Nanobody variants against a phage major tail protein

The target is a phage major tail protein, with this sequence: MAEERSEITPATAIKVTPTSGTVEKGKTTTLTVSFEPESATDKTFRAVSADPSTGTIAVKDMVITVTGVKAGKVSIPVISGNGQFATVAEVTVTEAGAAG

The starting binder is a nanobody, numbered sequentially along its chain: QVQLQESGGGLVQPGGSLRLSCAASGFTFSNAFMSWVRQAPGEGREWVSYILIAIGSTYYADSVKGRFTIARDNVKNTLYLLMDSLKSDDTAVYYCARLDLKPGTTLRPNEADVWGQGTQVTVSS

Predicted structure:
Amino acid sequence: MAEERSEITPATAIKVTPTSGTVEKGKTTTLTVSFEPESATDKTFRAVSADPSTGTIAVKDMVITVTGVKAGKVSIPVISGNGQFATVAEVTVTEAGAAG
Amino acid sequence: QVQLQESGGGLVQPGGSLRLSCAASGFTFSNAFMSWVRQAPGEGREWVSYILIAIGSTYYADSVKGRFTIARDNVKNTLYLLMDSLKSDDTAVYYCARLDLKPGTTLRPNEADVWGQGTQVTVSS
């Protein structure tokens, strides 16, 4: 971004919170993406489900909504837009009525 | 035990092409986060490309984008780097690496828990 120069604060880390969680099949839970420092200028990222047959995702702003599809574990990698930082959350999809 | 073995390096003229291979064993390749990293003489390690094997999501350093392609073969547990339009600046030892992506940590592409021994690529007229 050559001429958008007023203040560029480089990120040093990407995080996703919570780092692990549960969701019942057919229901949703959320994960929140953040960057360090909080003032980082470029907060673009991609998130993907490593196994959409277990859990799918949708992204809006800094929030990832995970929908449980099939009981099992699924990883949700989160990668900064420039590719320099990555992290992951793990979501366990449970059958109905299971404690999370 | 976890092992990565690179091959396919060699001497090539500028503008030429090479395919590097990385045979993987001792871990579940099909869901790994894998990387190619290179080191030129007297330089630090520079990441080249990485891939999330399970879904084929790929990322490239700007210096190789459009010229290099990372690929995988889950039947053979093999990672590839297809290099086209090679330049003298691409001369380096190329390493295959496994990235340990863990909840609660930030991973950088040149930080790996398993490294191969490297294969030399030399681009010279």

Every structure and change in binding described here is a computed prediction, not a measurement.

Round 1. Problem: How does R108S, in CDR3, alter the way the binder recognises the target? Solution: Predicted recognition is essentially unchanged. The arginine hydrogen-bonds to the backbone of target T12 and rests against target F85, whereas serine only grazes target Q84 and F85. That hydrogen bond therefore seems dispensable. The starting design remains the template, the best design so far, on which the next variant is built.

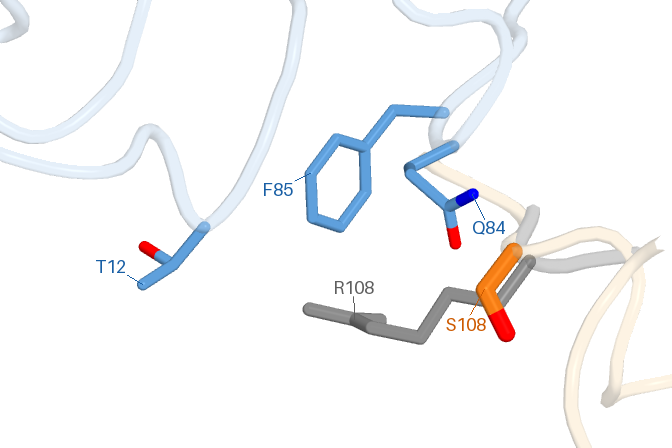
R108S beside target T12, Q84 and F85, with the old side chain in gray, the new one in orange and target residues in blue. Each close-up shows one of several predicted models, with close polar atoms joined by dashes; a bond that most other predictions lack is treated as absent in the text.

Round 2. Problem: How would binding shift if the binder took on T106W in CDR3? Solution: It is predicted to weaken. The threonine fits against target A13 and F85 and hydrogen-bonds to the backbone of target I14. The variant cannot be placed reliably, but tryptophan plausibly brings too much bulk to a spot suited to a small polar side chain. T106 stays.

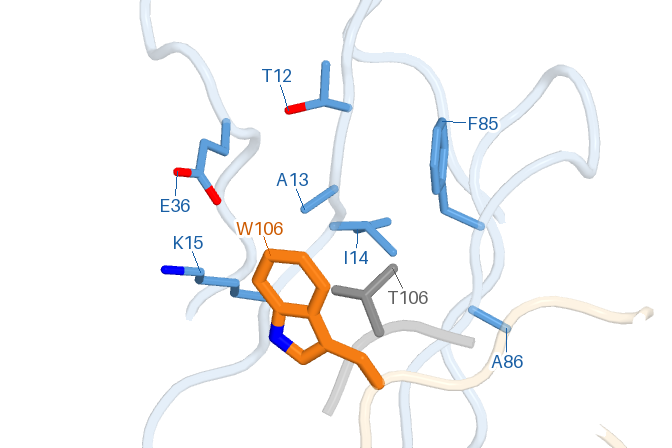
T106W among target residues including A13, I14 and F85.

Round 3. Problem: Is R108I, in CDR3, deleterious to binding of the target? Solution: Yes, it is predicted to be deleterious. No dependable structure shows what replaces the arginine's contacts with target T12 and F85. Since serine is tolerated, the cost probably comes from the branched, nonpolar isoleucine more than from the loss of arginine. The template keeps R108.

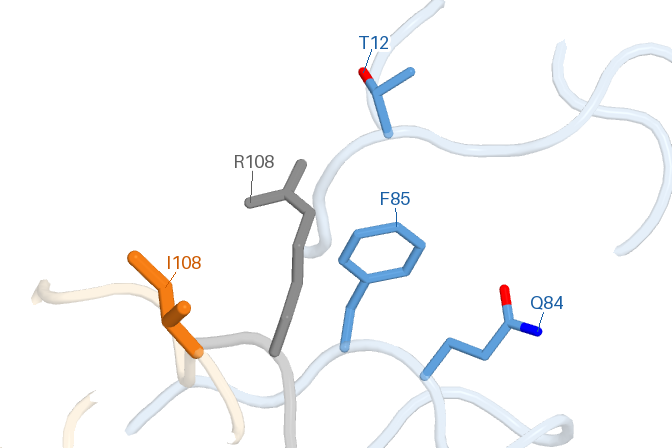
R108I with target T12, Q84 and F85.

Round 4. Problem: What does G104Y, in CDR3, do to complex formation? Solution: Complex formation is predicted to be strongly disfavoured. The glycine only brushes target T19, T87 and V88, and the variant's placement is uncertain. Glycine may allow a turn of the loop, or a close approach to the target, that tyrosine cannot match. G104 is retained.

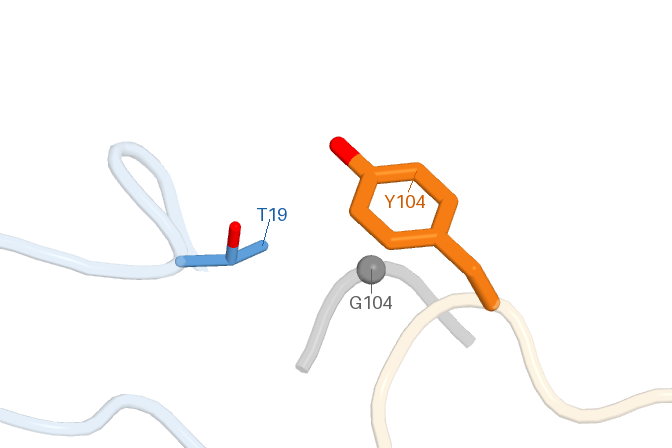
G104Y near target T19.

Round 5. Problem: How does L107D/R108F, in CDR3, alter recognition of the target? Solution: Predicted recognition worsens greatly. In the template, L107 pairs backbone to backbone with target A86, and R108 meets target T12 and F85. The variant has no trustworthy bound arrangement. A charge beside the paired backbones could be costly, but neither mutation is tested alone, and both are dropped.

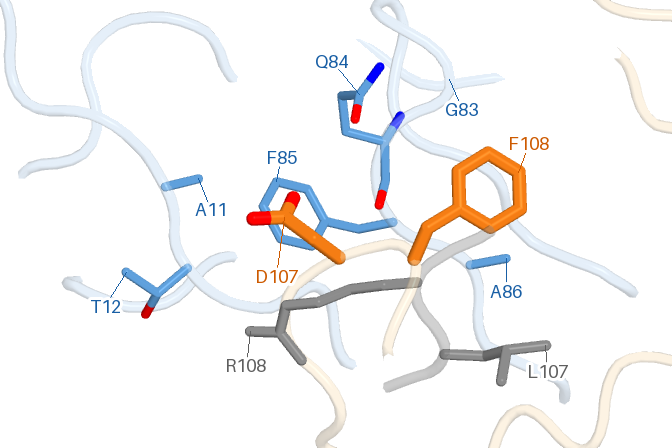
L107D/R108F laid onto the template's pose, with target residues including T12, F85 and A86.

Round 6. Problem: How would binding shift with L107Q/R108G in CDR3? Solution: It is expected to weaken sharply. The same contacts with target A86, T12 and F85 are at stake, and again the modelled complex is unreliable. Glycine might loosen the stretch that lies along the target's strand, though its effect cannot be separated from the glutamine's. The template stands.

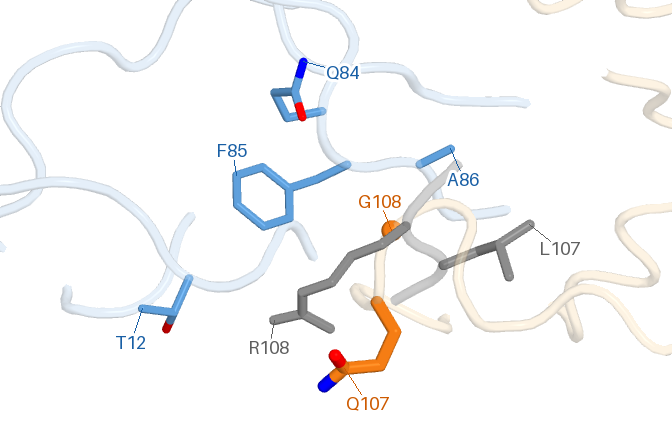
L107Q/R108G laid onto the template's pose, with target T12, Q84, F85 and A86.

Round 7. Problem: Is L101M/R108M, in CDR3, deleterious to binding? Solution: Yes, according to the prediction. Binder L101 lies across target A86, T87 and V88, while binder R108 reaches target T12 and F85. Where the methionines would sit is unresolved, so the contacts do not explain the loss or assign it to either mutation. Neither is kept.

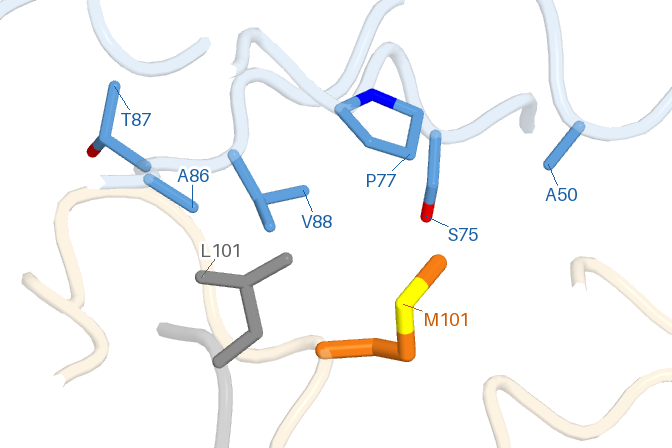
L101M with target residues including A86, T87 and V88.

Round 8. Problem: What does T105N, in CDR3, do to complex formation? Solution: It is predicted to leave complex formation about as it is. Threonine and asparagine both hydrogen-bond to target T87 through their own backbone, which probably explains why swapping these polar side chains matters little. The template keeps T105.

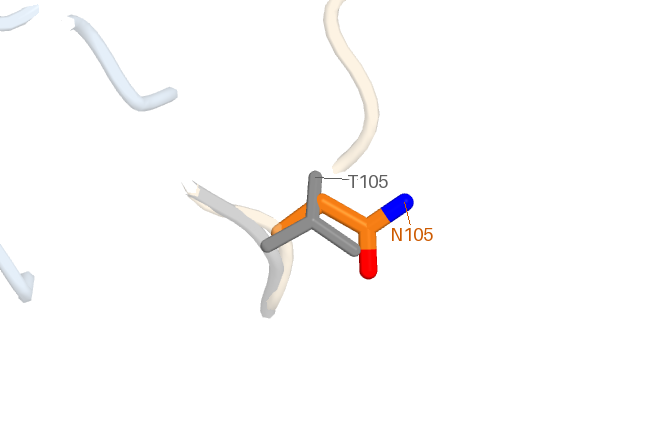
T105N, with no target residue close enough to be drawn.

Round 9. Problem: How does L101I/T106Y, in CDR3, alter recognition? Solution: Recognition is predicted to worsen. The leucine covers target A86, T87 and V88, and the threonine engages target A13, I14 and F85, but the variant's contacts cannot be read with confidence. A large ring at binder position 106 may be unwelcome, as with T106W, although the isoleucine could also contribute. The template is unchanged.

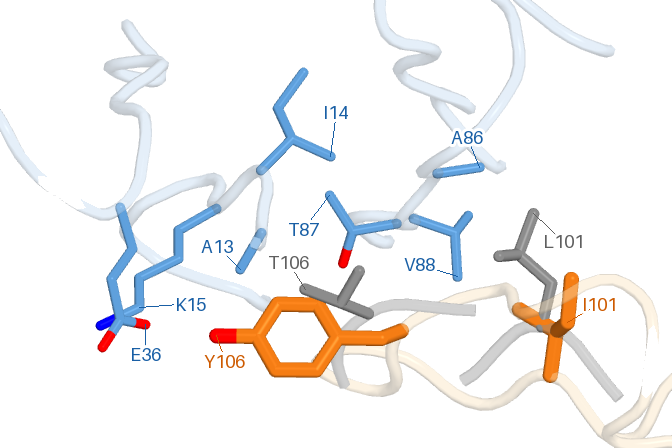
L101I/T106Y with target residues including A13, I14, A86 and V88.

Round 10. Problem: How would binding shift if the binder took on I55V in CDR2? Solution: It is predicted to strengthen. Isoleucine touches target V48 and A50, while the shorter valine keeps only A50. The smaller side chain may sit more comfortably against this target loop, but the contacts alone do not explain the gain. I55V joins the template.

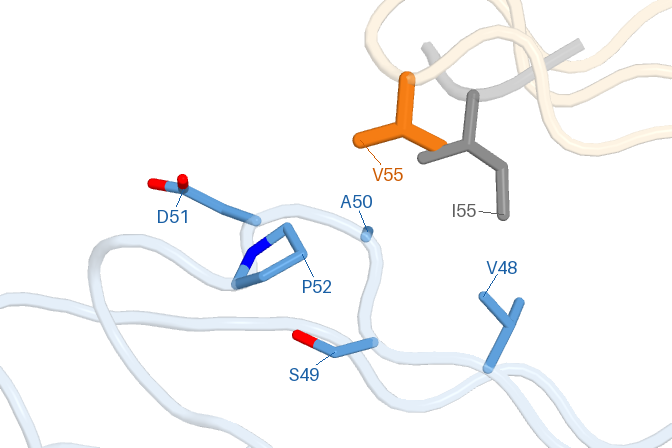
I55V beside the target stretch from V48 to P52.

Round 11. Problem: Is Y59D, in CDR2, deleterious to binding? Solution: Yes, it is computed to be deleterious. The tyrosine lies against target R46 and I79. Aspartate stays in touch with R46 and forms a salt bridge to it, but no longer reaches I79. The charge pair apparently does not repay the lost aromatic packing, and Y59 stays.

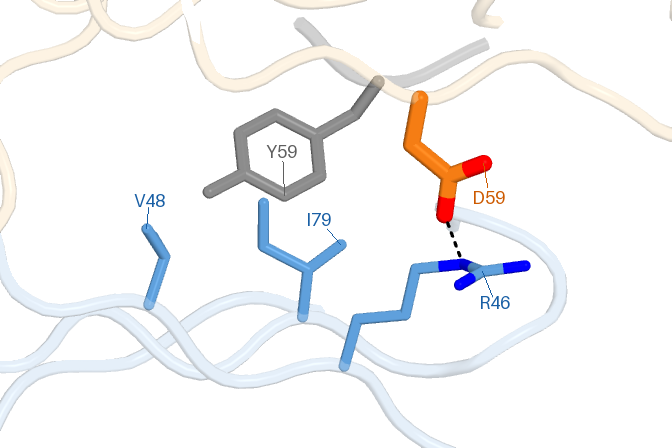
Y59D with target R46, V48 and I79.

Round 12. Problem: What does L52K, in CDR2, do to complex formation? Solution: Complex formation is predicted to be disfavoured. Leucine sits against target P77, whereas lysine gives up that contact and only skims target A50. A charged side chain seems poorly suited to this nonpolar patch. The template retains L52.

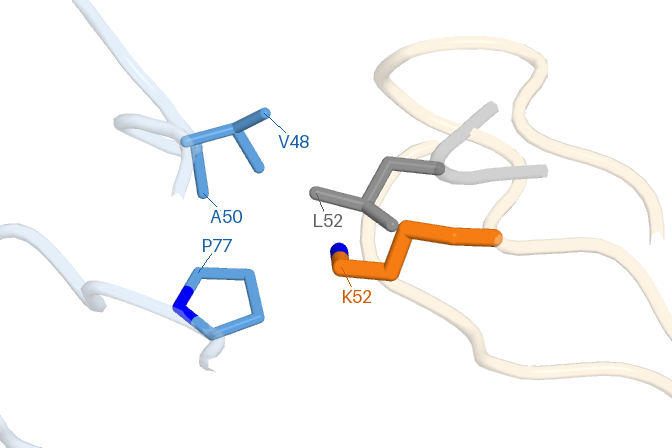
L52K with target V48, A50 and P77.

Round 13. Problem: How does K102R, in CDR3, alter recognition? Solution: Predicted recognition worsens. Lysine lightly touches target T87 and V88, and arginine only V88, but other contacts rearrange. Binder P103 moves from target V88 to E90, binder G104 gains a backbone hydrogen bond with target V88, and binder S57 meets target V48. Meanwhile, binder Y50 loses target I79, and binder L101 loses target A86. The lost nonpolar packing may outweigh the gains, even though the charge is conserved. K102 stays.

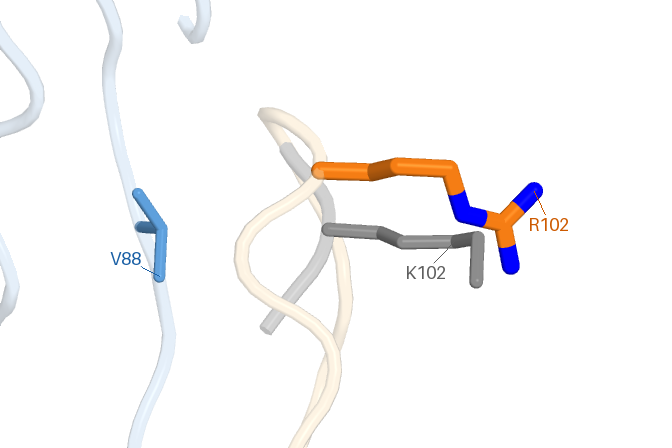
K102R near target V88.

Round 14. Problem: How would binding shift with T105K/L107T in CDR3? Solution: It is expected to strengthen. Lysine preserves the backbone hydrogen bond to target T87, and threonine preserves the backbone pairing with target A86, so the contacts offer no clear cause. Threonine's preference for extended strands might help, but neither mutation can be credited alone. Both enter the template.

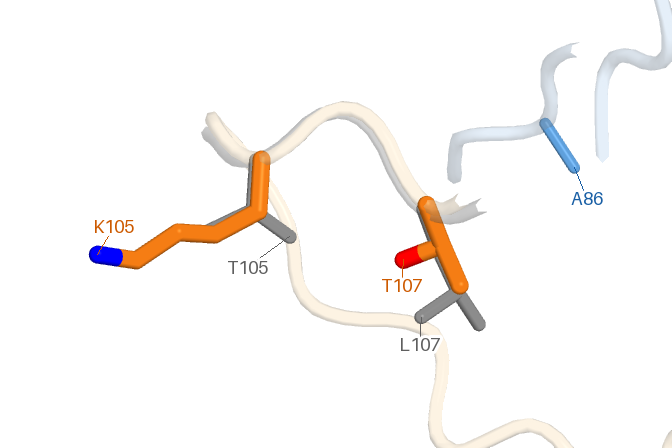
T105K/L107T with target A86.

Round 15. Problem: Is P109Y, in CDR3, deleterious to binding? Solution: No, it is predicted to be advantageous. Proline leans on target Q84, and tyrosine keeps that contact while adding a hydrogen bond between their backbones. Binder framework residue W47 also gains contact with target N82. Proline has no backbone NH, so replacing it plausibly lets CDR3 extend its pairing along the target. P109Y is carried forward.

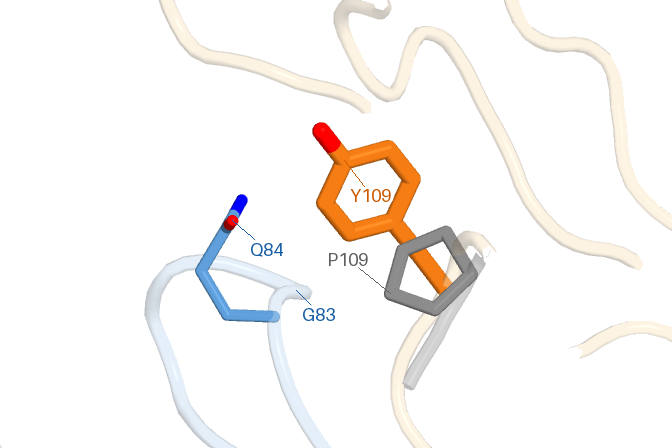
P109Y with target G83 and Q84.

Round 16. Problem: What does Y59W, in CDR2, do to complex formation? Solution: Complex formation is predicted to be favoured. Tryptophan keeps the tyrosine's contacts with target R46 and I79 and also reaches target V48, which binder S57 now touches too. The broader ring probably covers this largely nonpolar strand surface more fully. Y59W joins the template.

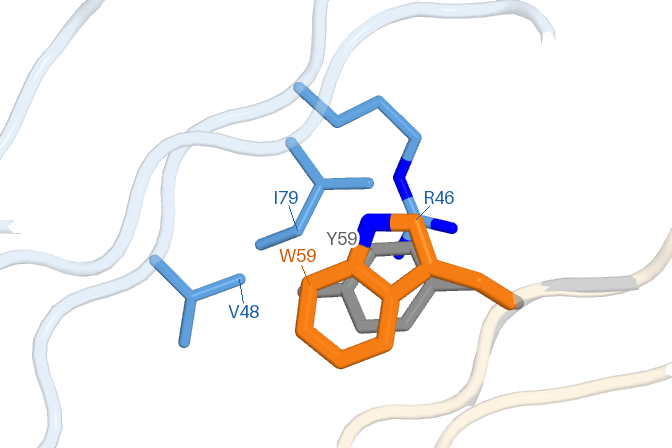
Y59W with target R46, V48 and I79.

Round 17. Problem: How does W59E, in CDR2, alter recognition? Solution: Predicted recognition worsens greatly. Where tryptophan spans target R46, V48 and I79, glutamate makes only glancing contact with R46. Binder S57 gains a hydrogen bond to target R46, but binder Y50 loses its bond to the backbone of target G83, and binder L52 and V55 both lose target A50. As with aspartate, an acid seems a poor substitute for a ring, which may also steady the rest of CDR2. W59 stays.

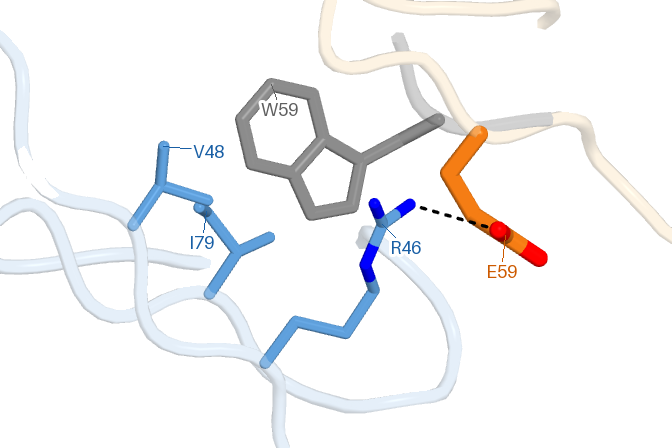
W59E with target R46, V48 and I79.

Round 18. Problem: How would binding shift if the binder took on Y109F in CDR3? Solution: It is predicted to stay about the same. Phenylalanine keeps both the backbone pairing and the packing with target Q84, suggesting that the tyrosine hydroxyl adds little. The template keeps Y109.

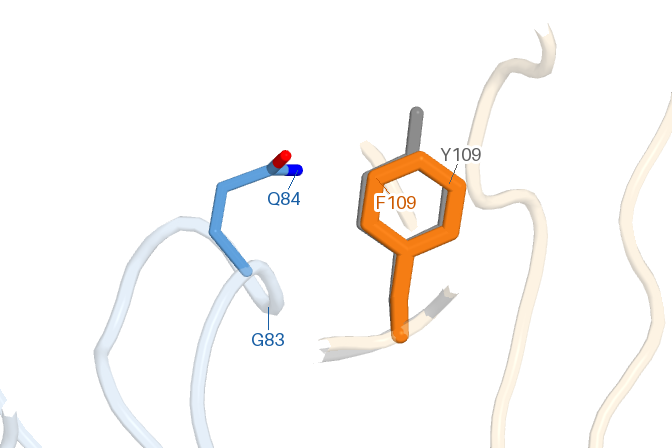
Y109F with target G83 and Q84.

Round 19. Problem: Is L52Y/W59Y, in CDR2, deleterious to binding? Solution: Yes, it is predicted to be severely deleterious. In this template L52 touches target V48, A50 and P77, but tyrosine there keeps only P77. At binder position 59, tyrosine holds target R46 and I79 but loses V48. Binder T58 also loses its backbone hydrogen bond to target R46, and binder K65 comes near that like-charged arginine. Undoing Y59W probably accounts for part of the loss, and the size of the drop suggests that L52Y adds to it. Neither mutation is kept.

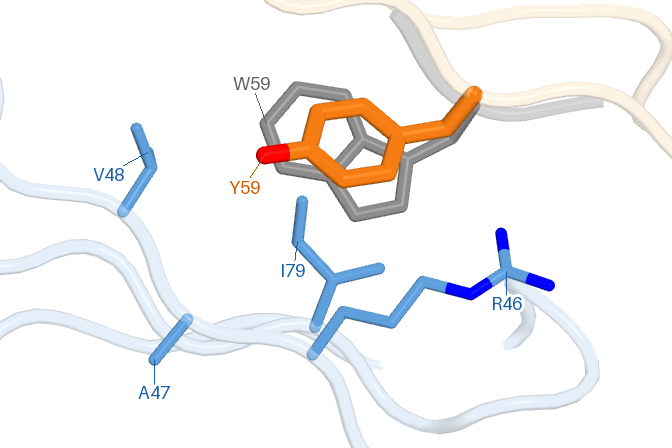
W59Y with target R46, A47, V48 and I79.

The best design overall carries I55V/Y59W/T105K/L107T/P109Y, has a confidently modelled interface and is predicted to bind far better than the start. Its sequence is: QVQLQESGGGLVQPGGSLRLSCAASGFTFSNAFMSWVRQAPGEGREWVSYILIAVGSTWYADSVKGRFTIARDNVKNTLYLLMDSLKSDDTAVYYCARLDLKPGKTTRYNEADVWGQGTQVTVSS

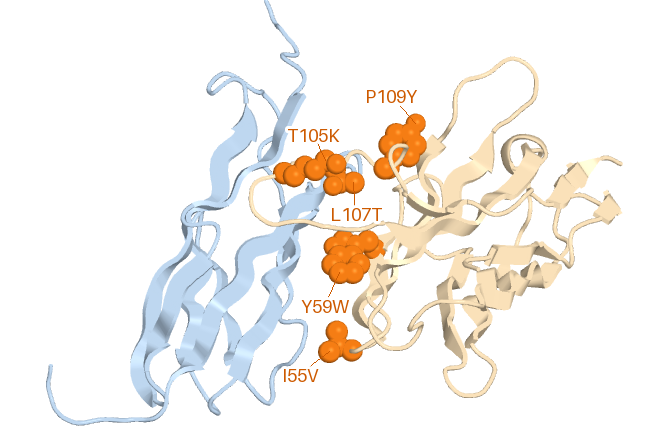
The whole final complex, with the target in pale blue, the binder in pale orange and the side chains that differ from the start as orange spheres.

The predictions favour a binder whose CDR2 covers the nonpolar surface formed by target V48, A50, P77 and I79. Among the residues tried, that means a broad aromatic tryptophan at binder position 59, which also lies against target R46, an aliphatic leucine at 52 and a compact valine at 55. Binder F33 and Y50 add contact with target I79, and Y50 hydrogen-bonds to the backbone of target G83.

In CDR3, the predictions favour backbone hydrogen bonds from binder positions 105, 107 and 109 to target T87, A86 and Q84. Lysine at 105 and threonine at 107 do well together, and either tyrosine or phenylalanine serves at 109. The small, polar binder T106 fits beside target A13, I14 and F85, while binder L101 and P103 cover target V88. Binder position 108 accepts arginine or serine.

In the binder, the predictions argue against acids at 59, lysine and probably tyrosine at 52, large rings at 104 or 106, arginine at 102, isoleucine at 108 and proline at 109. They favour keeping nonpolar coverage and backbone pairing, even where a salt bridge to target R46 is on offer.